The target was a bacterial acyltransferase.

Target sequence: MHLIFKIFDRIFRFTRGFFFYSYVKLCGGTIKSIPRIGKNVIWKYPPHKGVSFGFNLDIGSNSFIEVPKGSTLKVGDNVKFTFNVVISALNRVEIGNDTLIAEFCSLRDSTHKTEKFSPIRKQDALYGNIIVGNDVWIGRNCTILMNVVLDDGCIIGANSLCSKNRFKKNCVYIGVPAKFLKNR

Starting minibinder sequence: SKEFLKPFEGSDSEKVILAKFYYNIVDDLLEEAEKSGASSKIIRFLQRFLKVIEEMLEILKNN

The two are predicted to dock like this:
């Protein structure tokens, strides 16, 4: 019983990575190695040529990836998305090497106009960029909004909101909104 | 063609075995599509898919 579970679990883990790799390549994206992919990882759109992943990608279960045609998502080497991570790259999201994004994080590079004389649902979207550097650690349940730059070695403490700003190299930020806490 | 798999004999890890299994499935689908007169788009898709699996087998062999 326990051995049979382990055998099927290993088969399914490889199979998810196999098909994720194949789907990226066949849809025109790039990916440098066979990834580790958790259960129920969802693409809203096919991973077109604007989507790229480096070596040793790890995406945890129940994560959601949204990259419509014309947008870009570029992920470096050795990046881990722990689980239940939402990536909405509606314009441009970049994530550097060796970056860790903990569970329940959301990255979204867009918003809506909110003028009073029209329902919000009828108003145009606004777009920006999200640039996450190398060796960044985004703690659990963080929200990263558009026009955020996390320089190399940044740490974002759990339950933080990063709004338009440049977060300096090797610094720790925490809170809503995230503010400087200490040097790394 | 399953002749591609021959150089991978005798070096099978678990991952190589699974990738070969998927190669065989896609190769069988290609053979059936060719026999049934499927569209050139379908045939080219299946051919591209086999090449992607070949890339994965090469990655797995070198690791």
């Amino acid at each position: 019983m326990h051995l049979i579970f382990k055998i099927f679990d290993r088969i399914f883990r490889f199979t998810r990575g196999f098909f994720f790799y194949s789907y990226v390549k066949l849809c025109g994206g790039t990916i440098k190695s066979i990834p580790r992919i958790g259960k129920n990882v969802i693409w809203k759109y096919p991973p077109h040529k604007g989507v790229s992943f480096g070596f040793n990608l790890d995406i945890g279960s129940n994560s959601f990836i949204e990259v419509p045609k014309g947008s870009t998502l570029k992920v470096g080497d050795n990046v881990k998305f722990t689980f239940n991570v939402v990536i909405s790259a509606l314009n441009r999201v970049e994530i550097g090497n060796d970056t860790l994004i903990a569970e329940f994080c959301s990255l979204r590079d867009s918003t809506h106009k909110t003028e009073k004389f029209s329902p919000i649902r009828k108003q145009d979207a606004l777009y920006g960029n999200i640039i996450v550097g190398n060796d960044v650690w985004i703690g659990r349940n963080c929200t990263i909004l558009m026009n955020v730059v996390l320089d190399d070695g940044c740490i974002i403490g759990a339950n933080s909101l990063c709004s338009k700003n440049r977060f300096k190299k090797n610094c720790v930020y925490i809170g809503v909104p995230a503010k400087f806490l200490k040097n790394r | 063609s399953k002749e591609f798999l021959k150089p991978f004999e005798g070096s099978d890890s678990e991952k190589v075995i699974l990738a070969k299994f998927y190669y065989n499935i896609v190769d069988d689908l290609l053979e059936e599509a060719e026999k049934s007169g499927a569209s050139s788009k379908i045939i080219r898709f299946l051919q591209r898919f086999l090449k992607v699996i070949e890339e994965m087998l090469e990655i797995l062999k070198n690791n």

All structures and effects on binding described here were computational predictions, not laboratory measurements.

## Variant 1

With Glu14Leu and Lys15Glu in the binder's second helix, predicted binding was stronger than in the starting design. Leu14 gave up a salt bridge to target Arg10 but lay against that residue and target Ile11. Glu15 took over the salt bridge and still touched target Phe14. Elsewhere, binder Tyr22 lost contact with target Phe19, and binder Glu55 lost its hydrogen bond to target Tyr21. The pair probably helped by adding nonpolar contact while preserving the charge pairing, and both substitutions were carried forward.

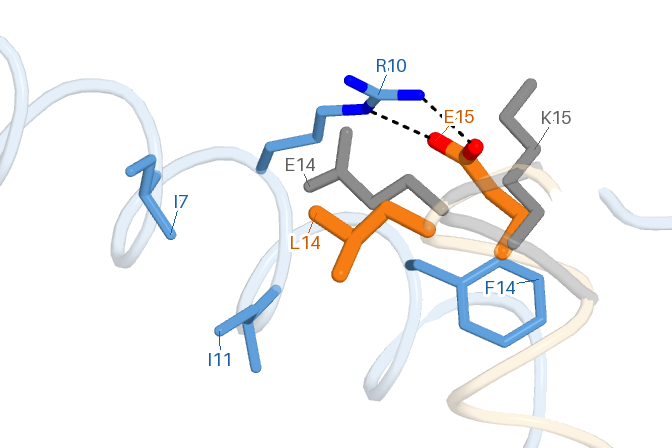
Glu14Leu and Lys15Glu beside target Ile7, Arg10, Ile11 and Phe14, with old side chains in gray, new ones in orange and target residues in blue. These views use one predicted model apiece and draw its polar contacts as dashes; only those that persist from model to model count as bonds in the text.

## Variant 2

Applied to the best design so far, Leu14Tyr and Glu15Phe strongly disfavored predicted binding. The binder could not be placed reliably, so its new contacts were unknown. Phenylalanine could not replace the salt bridge from Glu15 to target Arg10, and tyrosine may have been too bulky where Leu14 had met target Ile11.

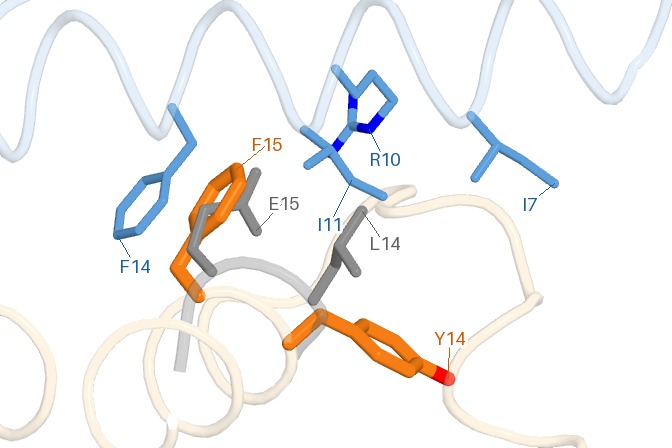
Leu14Tyr and Glu15Phe near target Ile7, Arg10, Ile11 and Phe14.

## Variant 3

For Glu15Ala with Arg48Leu, the prediction was that binding deteriorated sharply. No dependable binding geometry emerged. The substitutions removed the side chains behind the salt bridge to target Arg10 and, in the binder's third helix, a hydrogen bond to the backbone of target Leu26. Either loss could have mattered.

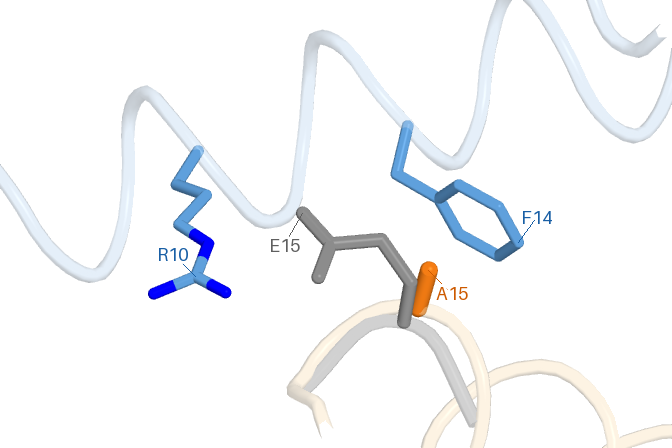
Glu15Ala, superimposed on the earlier design's pose, with target Arg10 and Phe14.

## Variant 4

Once the binder acquired Glu15Leu and Tyr22Arg, the modelled complex was much less stable. Its arrangement was uncertain. Leucine could not pair with the charge of target Arg10. Binder Tyr22, in the second helix, had hydrogen-bonded to target Thr15 and rested against target Phe18, a largely nonpolar setting that probably suited a charged arginine poorly.

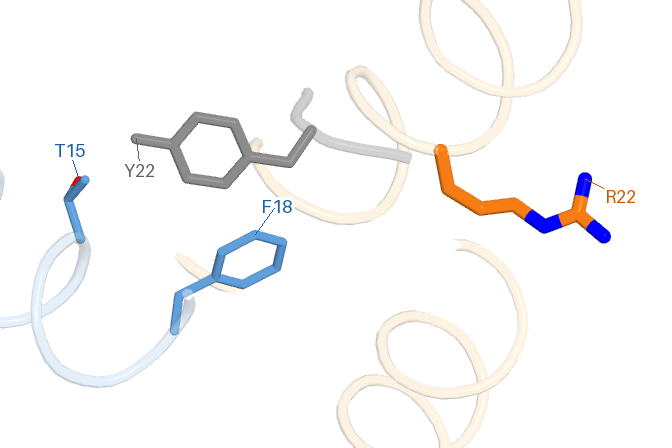
Tyr22Arg, overlaid on the earlier design's pose, with target Thr15 and Phe18.

## Variant 5

Phe49Tyr and Glu55Asp, both in the third helix, weakened predicted binding. Tyr49 kept the phenylalanine's contacts with target Phe18, Ser22 and Leu26, although binder Val52 lost touch with target Ser22. Asp55 only grazed target Tyr21 and lacked the glutamate's salt bridge to target Lys25. The shorter acid may have been unable to reach, but a cost from the new hydroxyl could not be excluded.

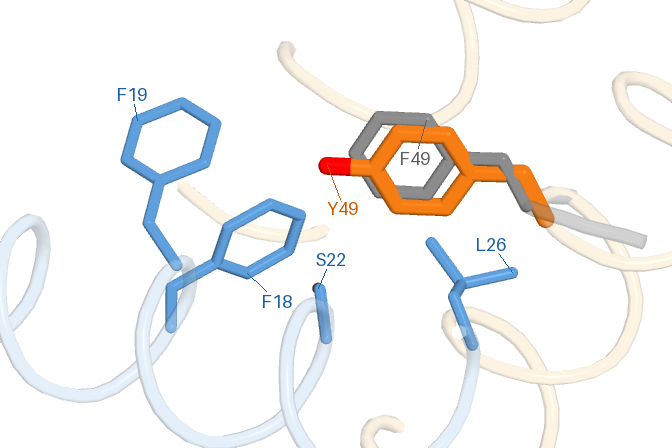
Phe49Tyr among target Phe18, Phe19, Ser22 and Leu26.

## Variant 6

In the Ser13Asp and Ile59Leu variant, the computed association was stronger than in the best design so far. Asp13, in the loop before the second helix, made only marginal contact with target Arg10, as serine had. Leu59, in the third helix, lay against target Tyr21 like the isoleucine, and binder Glu55 regained its hydrogen bond to that tyrosine. Attraction to the arginine or leucine's greater helix preference may have contributed. Both substitutions were carried forward.

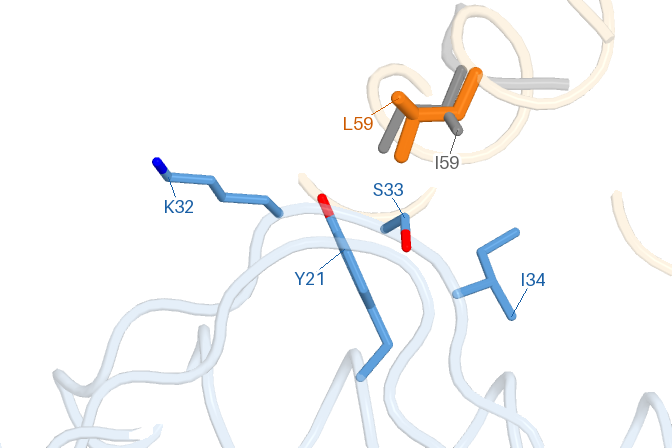
Ile59Leu with target Tyr21, Lys32, Ser33 and Ile34.

## Variant 7

Introducing Arg48Phe and Met56Ile was predicted to disfavor binding heavily. Phe48 still touched target Leu26 but could not hydrogen-bond to its backbone. Ile56, in the third helix, retained the methionine's partners, target Phe18, Tyr21 and Ile34. However, binder Phe49 lost target Phe18 and binder Val52 lost target Leu26, suggesting that the missing bond, the branched side chain or both had loosened the helix's fit.

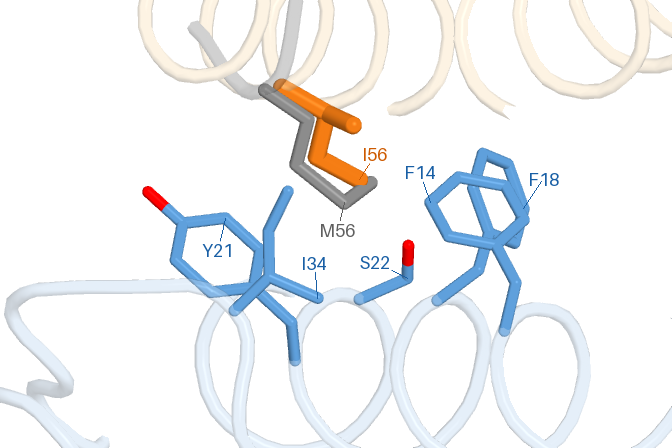
Met56Ile amid target Phe14, Phe18, Tyr21, Ser22 and Ile34.

## Variant 8

The result for Leu14Ile with Phe49Trp was that predicted binding held about steady. Ile14 kept contact with target Arg10 but lost target Ile11. Trp49 exchanged target Phe18 for Phe19, stayed against target Ser22 and Leu26, and added a hydrogen bond to that serine. Gains and losses may have cancelled, and neither substitution was retained.

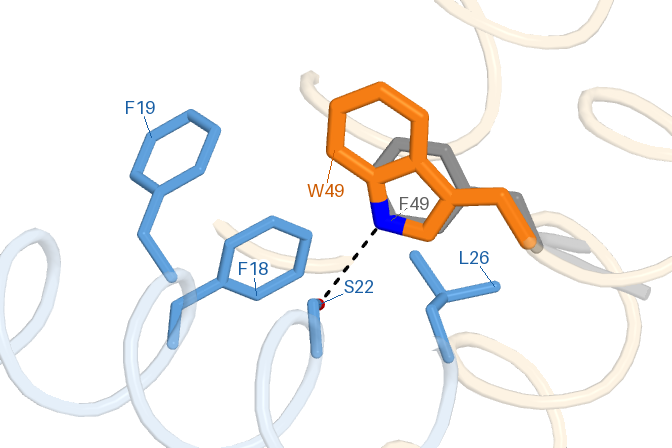
Phe49Trp beside target Phe18, Phe19, Ser22 and Leu26.

## Variant 9

With Phe49Tyr and Leu60Tyr, the complex was expected to be far less stable. Leu60, near the end of the third helix, had lain against target Phe14 and Ile34, whereas Tyr60 merely brushed the phenylalanine. The binder shifted, bringing Tyr49 against target Phe18, Tyr21 and Ile34, with hydrogen bonds to target Ser22 and the Phe18 backbone. Binder Arg48 lost its hold on target Leu26. Because Tyr49 had stayed in place in variant 5, the bulk of Tyr60 was a plausible, though unproven, cause of the shift.

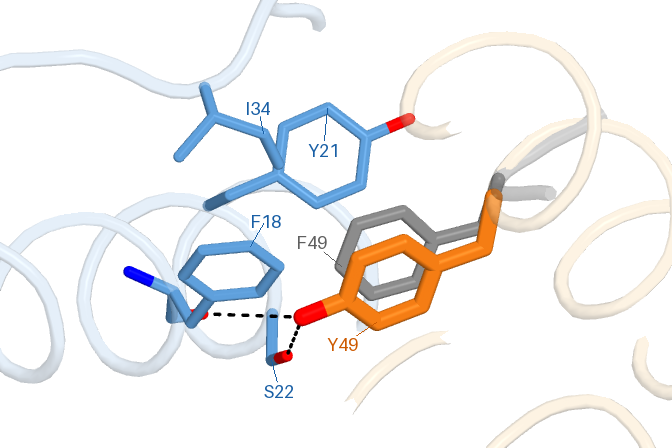
Phe49Tyr, with the old binder laid onto the new pose, near target Phe18, Tyr21, Ser22 and Ile34.

## Variant 10

Arg48Lys and Met56Arg greatly weakened predicted binding. The binder's position could not be established. Arginine brought a charge to the spot where Met56 had met target Phe18, Tyr21 and Ile34, probably a poor match. Lysine preserved the charge at binder position 48 but may not have reproduced the hydrogen bond to the target backbone.

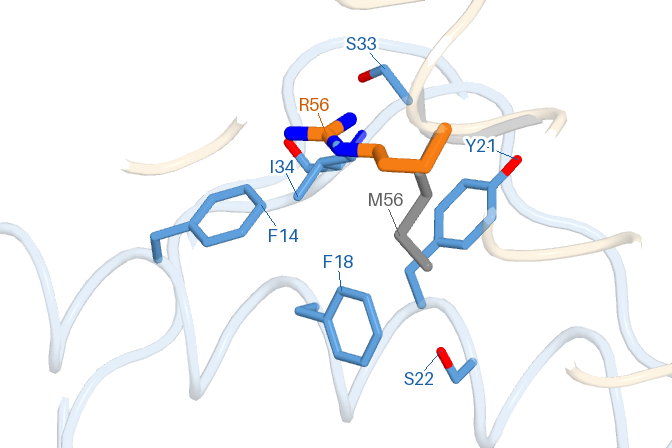
Met56Arg, superimposed on the earlier design's pose, with target Phe14, Phe18, Tyr21, Ser22, Ser33 and Ile34.

## Variant 11

In the Tyr22Trp and Met56Trp variant, modelled binding was much weaker than in the best design so far. No trustworthy pose was obtained. Tryptophan lacked the hydroxyl with which Tyr22 had bonded to target Thr15, and its large, rigid rings may have crowded the space around target Phe18 at either position.

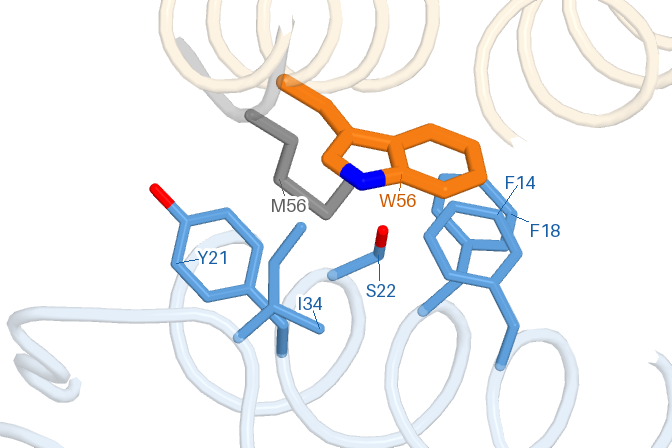
Met56Trp near target Phe14, Phe18, Tyr21, Ser22 and Ile34.

## Variant 12

Applied together, Glu15Val and Phe49His markedly disfavored predicted binding. The interface was left unresolved. Valine removed the acid that had paired with target Arg10, while the smaller, more polar histidine probably covered target Phe18 and Leu26 less well than phenylalanine had.

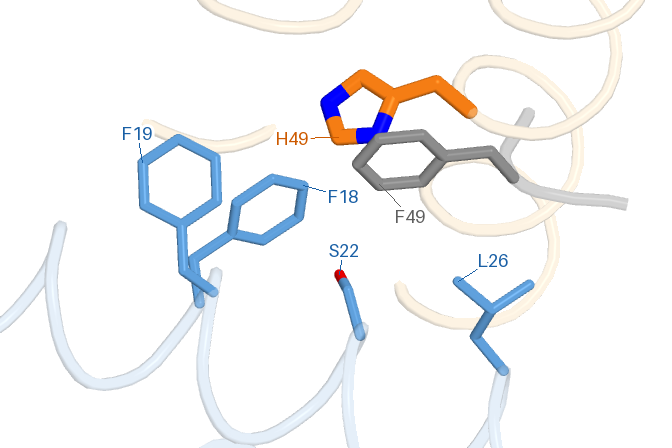
Phe49His with target Phe18, Phe19, Ser22 and Leu26.

## Variant 13

For Asp13Lys with Met56Leu, computed binding deteriorated substantially. Lys13 remained at the fringe of target Arg10, Leu56 kept the methionine's partners, and binder Glu55 lost its hydrogen bond to target Tyr21. These modest changes did not explain so large a decline. Repulsion between the lysine and arginine, or a poorer fit of the branched leucine, may have been involved.

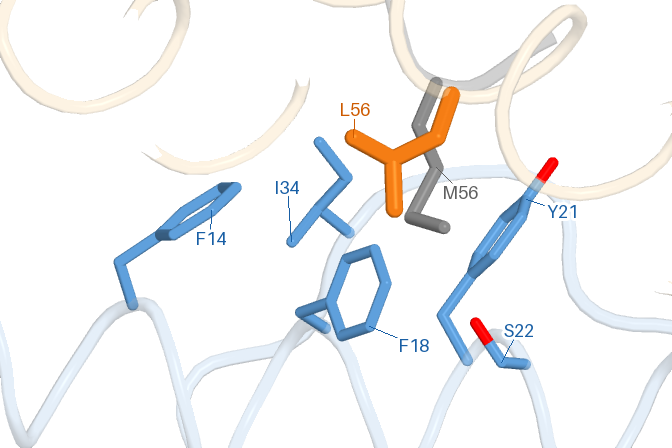
Met56Leu beside target Phe14, Phe18, Tyr21, Ser22 and Ile34.

## Variant 14

When the binder carried Phe49Leu and Met56Leu, the predicted complex was far less stable. Its geometry was too uncertain to assign contacts. Both original side chains had touched target Phe18, and both replacements were nonpolar, which suggested that this patch required a particular shape as well as hydrophobicity.

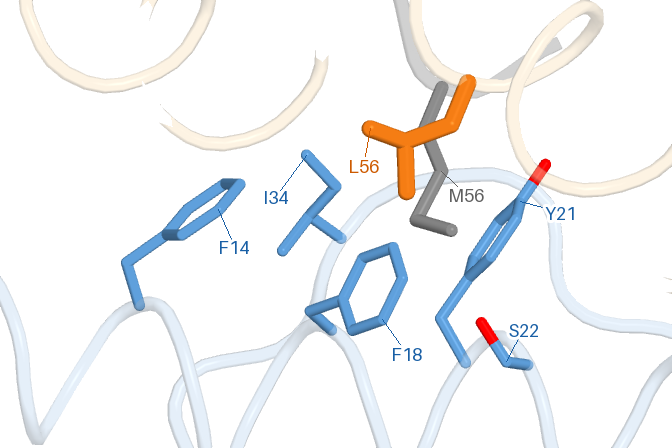
Met56Leu among target Phe14, Phe18, Tyr21, Ser22 and Ile34.

## Variant 15

Glu15Ile and Leu18Glu severely weakened modelled binding. The binder had no reliable placement. The pair removed the acid facing target Arg10 and put one where Leu18, in the second helix, had covered target Ile11 and Phe14. Burying a carboxylate against those nonpolar residues would probably have been costly.

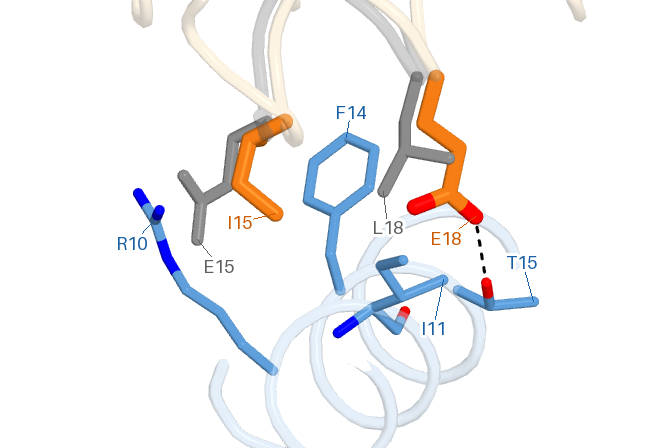
Glu15Ile and Leu18Glu near target Arg10, Ile11, Phe14 and Thr15.

## Variant 16

With Ser11Glu and Met56Gln, predicted binding was far weaker than in the best design so far. Binder loop position 11 made no consistent target contact before or after. Gln56 kept the methionine's partners and added hydrogen bonds to target Ser22 and the Phe18 backbone. However, binder Phe49 lost both of those residues, and binder Ala19 lost target Phe14. The new bonds apparently did not compensate, although an indirect effect of Glu11 remained possible.

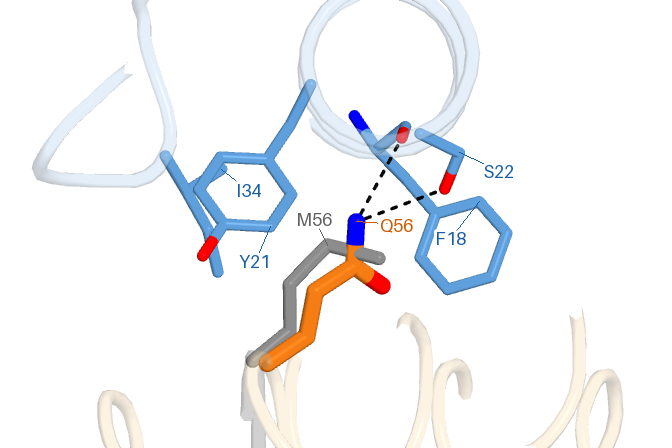
Met56Gln with target Phe18, Tyr21, Ser22 and Ile34.

## Variant 17

Applied to the best design so far, Asp13Asn and Val52Ile disfavored predicted binding. Asn13 stayed peripheral to target Arg10, and Ile52, in the third helix, retained the valine's contacts with target Tyr21, Ser22, Lys25 and Leu26. Binder Tyr22 gained contact with target Thr15. The contacts offered no clear explanation, though the lost negative charge or the extra bulk may have played a part.

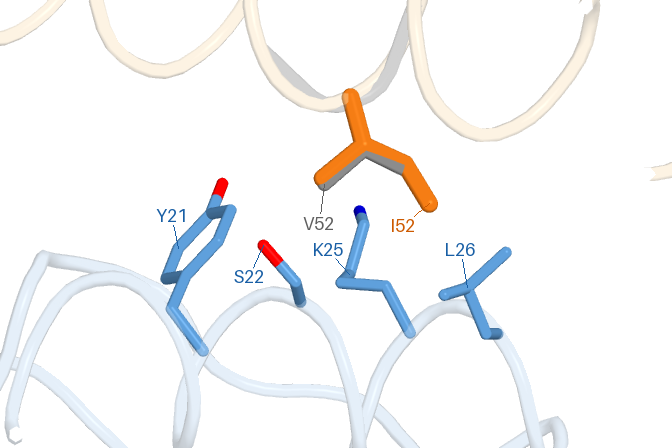
Val52Ile beside target Tyr21, Ser22, Lys25 and Leu26.

## Final design and target preferences

The best design overall was variant 6, which combined Ser13Asp, Glu14Leu, Lys15Glu and Ile59Leu. Its predicted binding was far better than that of the starting design, and its interface was modelled with confidence.

Final sequence: SKEFLKPFEGSDDLEVILAKFYYNIVDDLLEEAEKSGASSKIIRFLQRFLKVIEEMLELLKNN

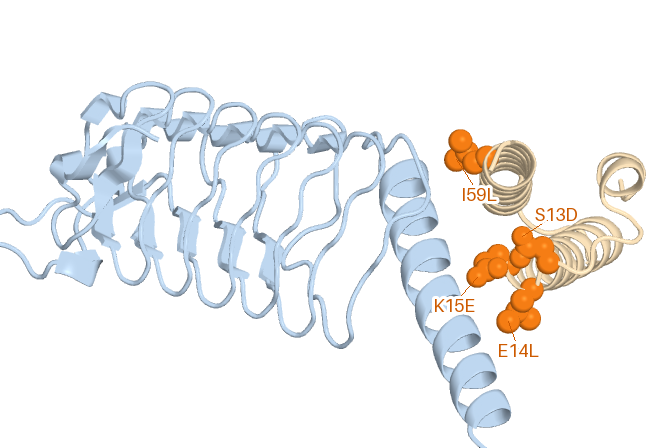
The final complex, with the target in pale blue, the binder in pale orange and side chains that differ from the start as orange spheres.

The predictions favored close nonpolar contact along the target's helical face. In the binder's second helix, Leu14, Leu18 and Ala19 covered target Ile11 and Phe14, and Tyr22 met target Phe18 and Phe19. In the third, Phe49, Ile53 and Met56 converged on target Phe18, Phe45 and Val52 met target Leu26, Leu59 met target Tyr21, and Leu60 met target Phe14 and Ile34. Position 49 appeared to prefer a large, mostly nonpolar ring, and position 56 the flexible, unbranched methionine.

Around this core, the favored polar groups were binder Glu15, and possibly Asp13, near target Arg10, the Tyr22 hydroxyl at target Thr15, Arg48 at the target Leu26 backbone, and Glu55 reaching target Tyr21 and Lys25.

Because substitutions were always paired, individual effects remained inferences. Within that limit, the predictions argued against removing the acid at binder position 15, shortening the one at 55, or replacing Tyr22, Arg48 or Met56. They also disfavored a positive charge at 13, an acid at 18 and a bulky ring at 60.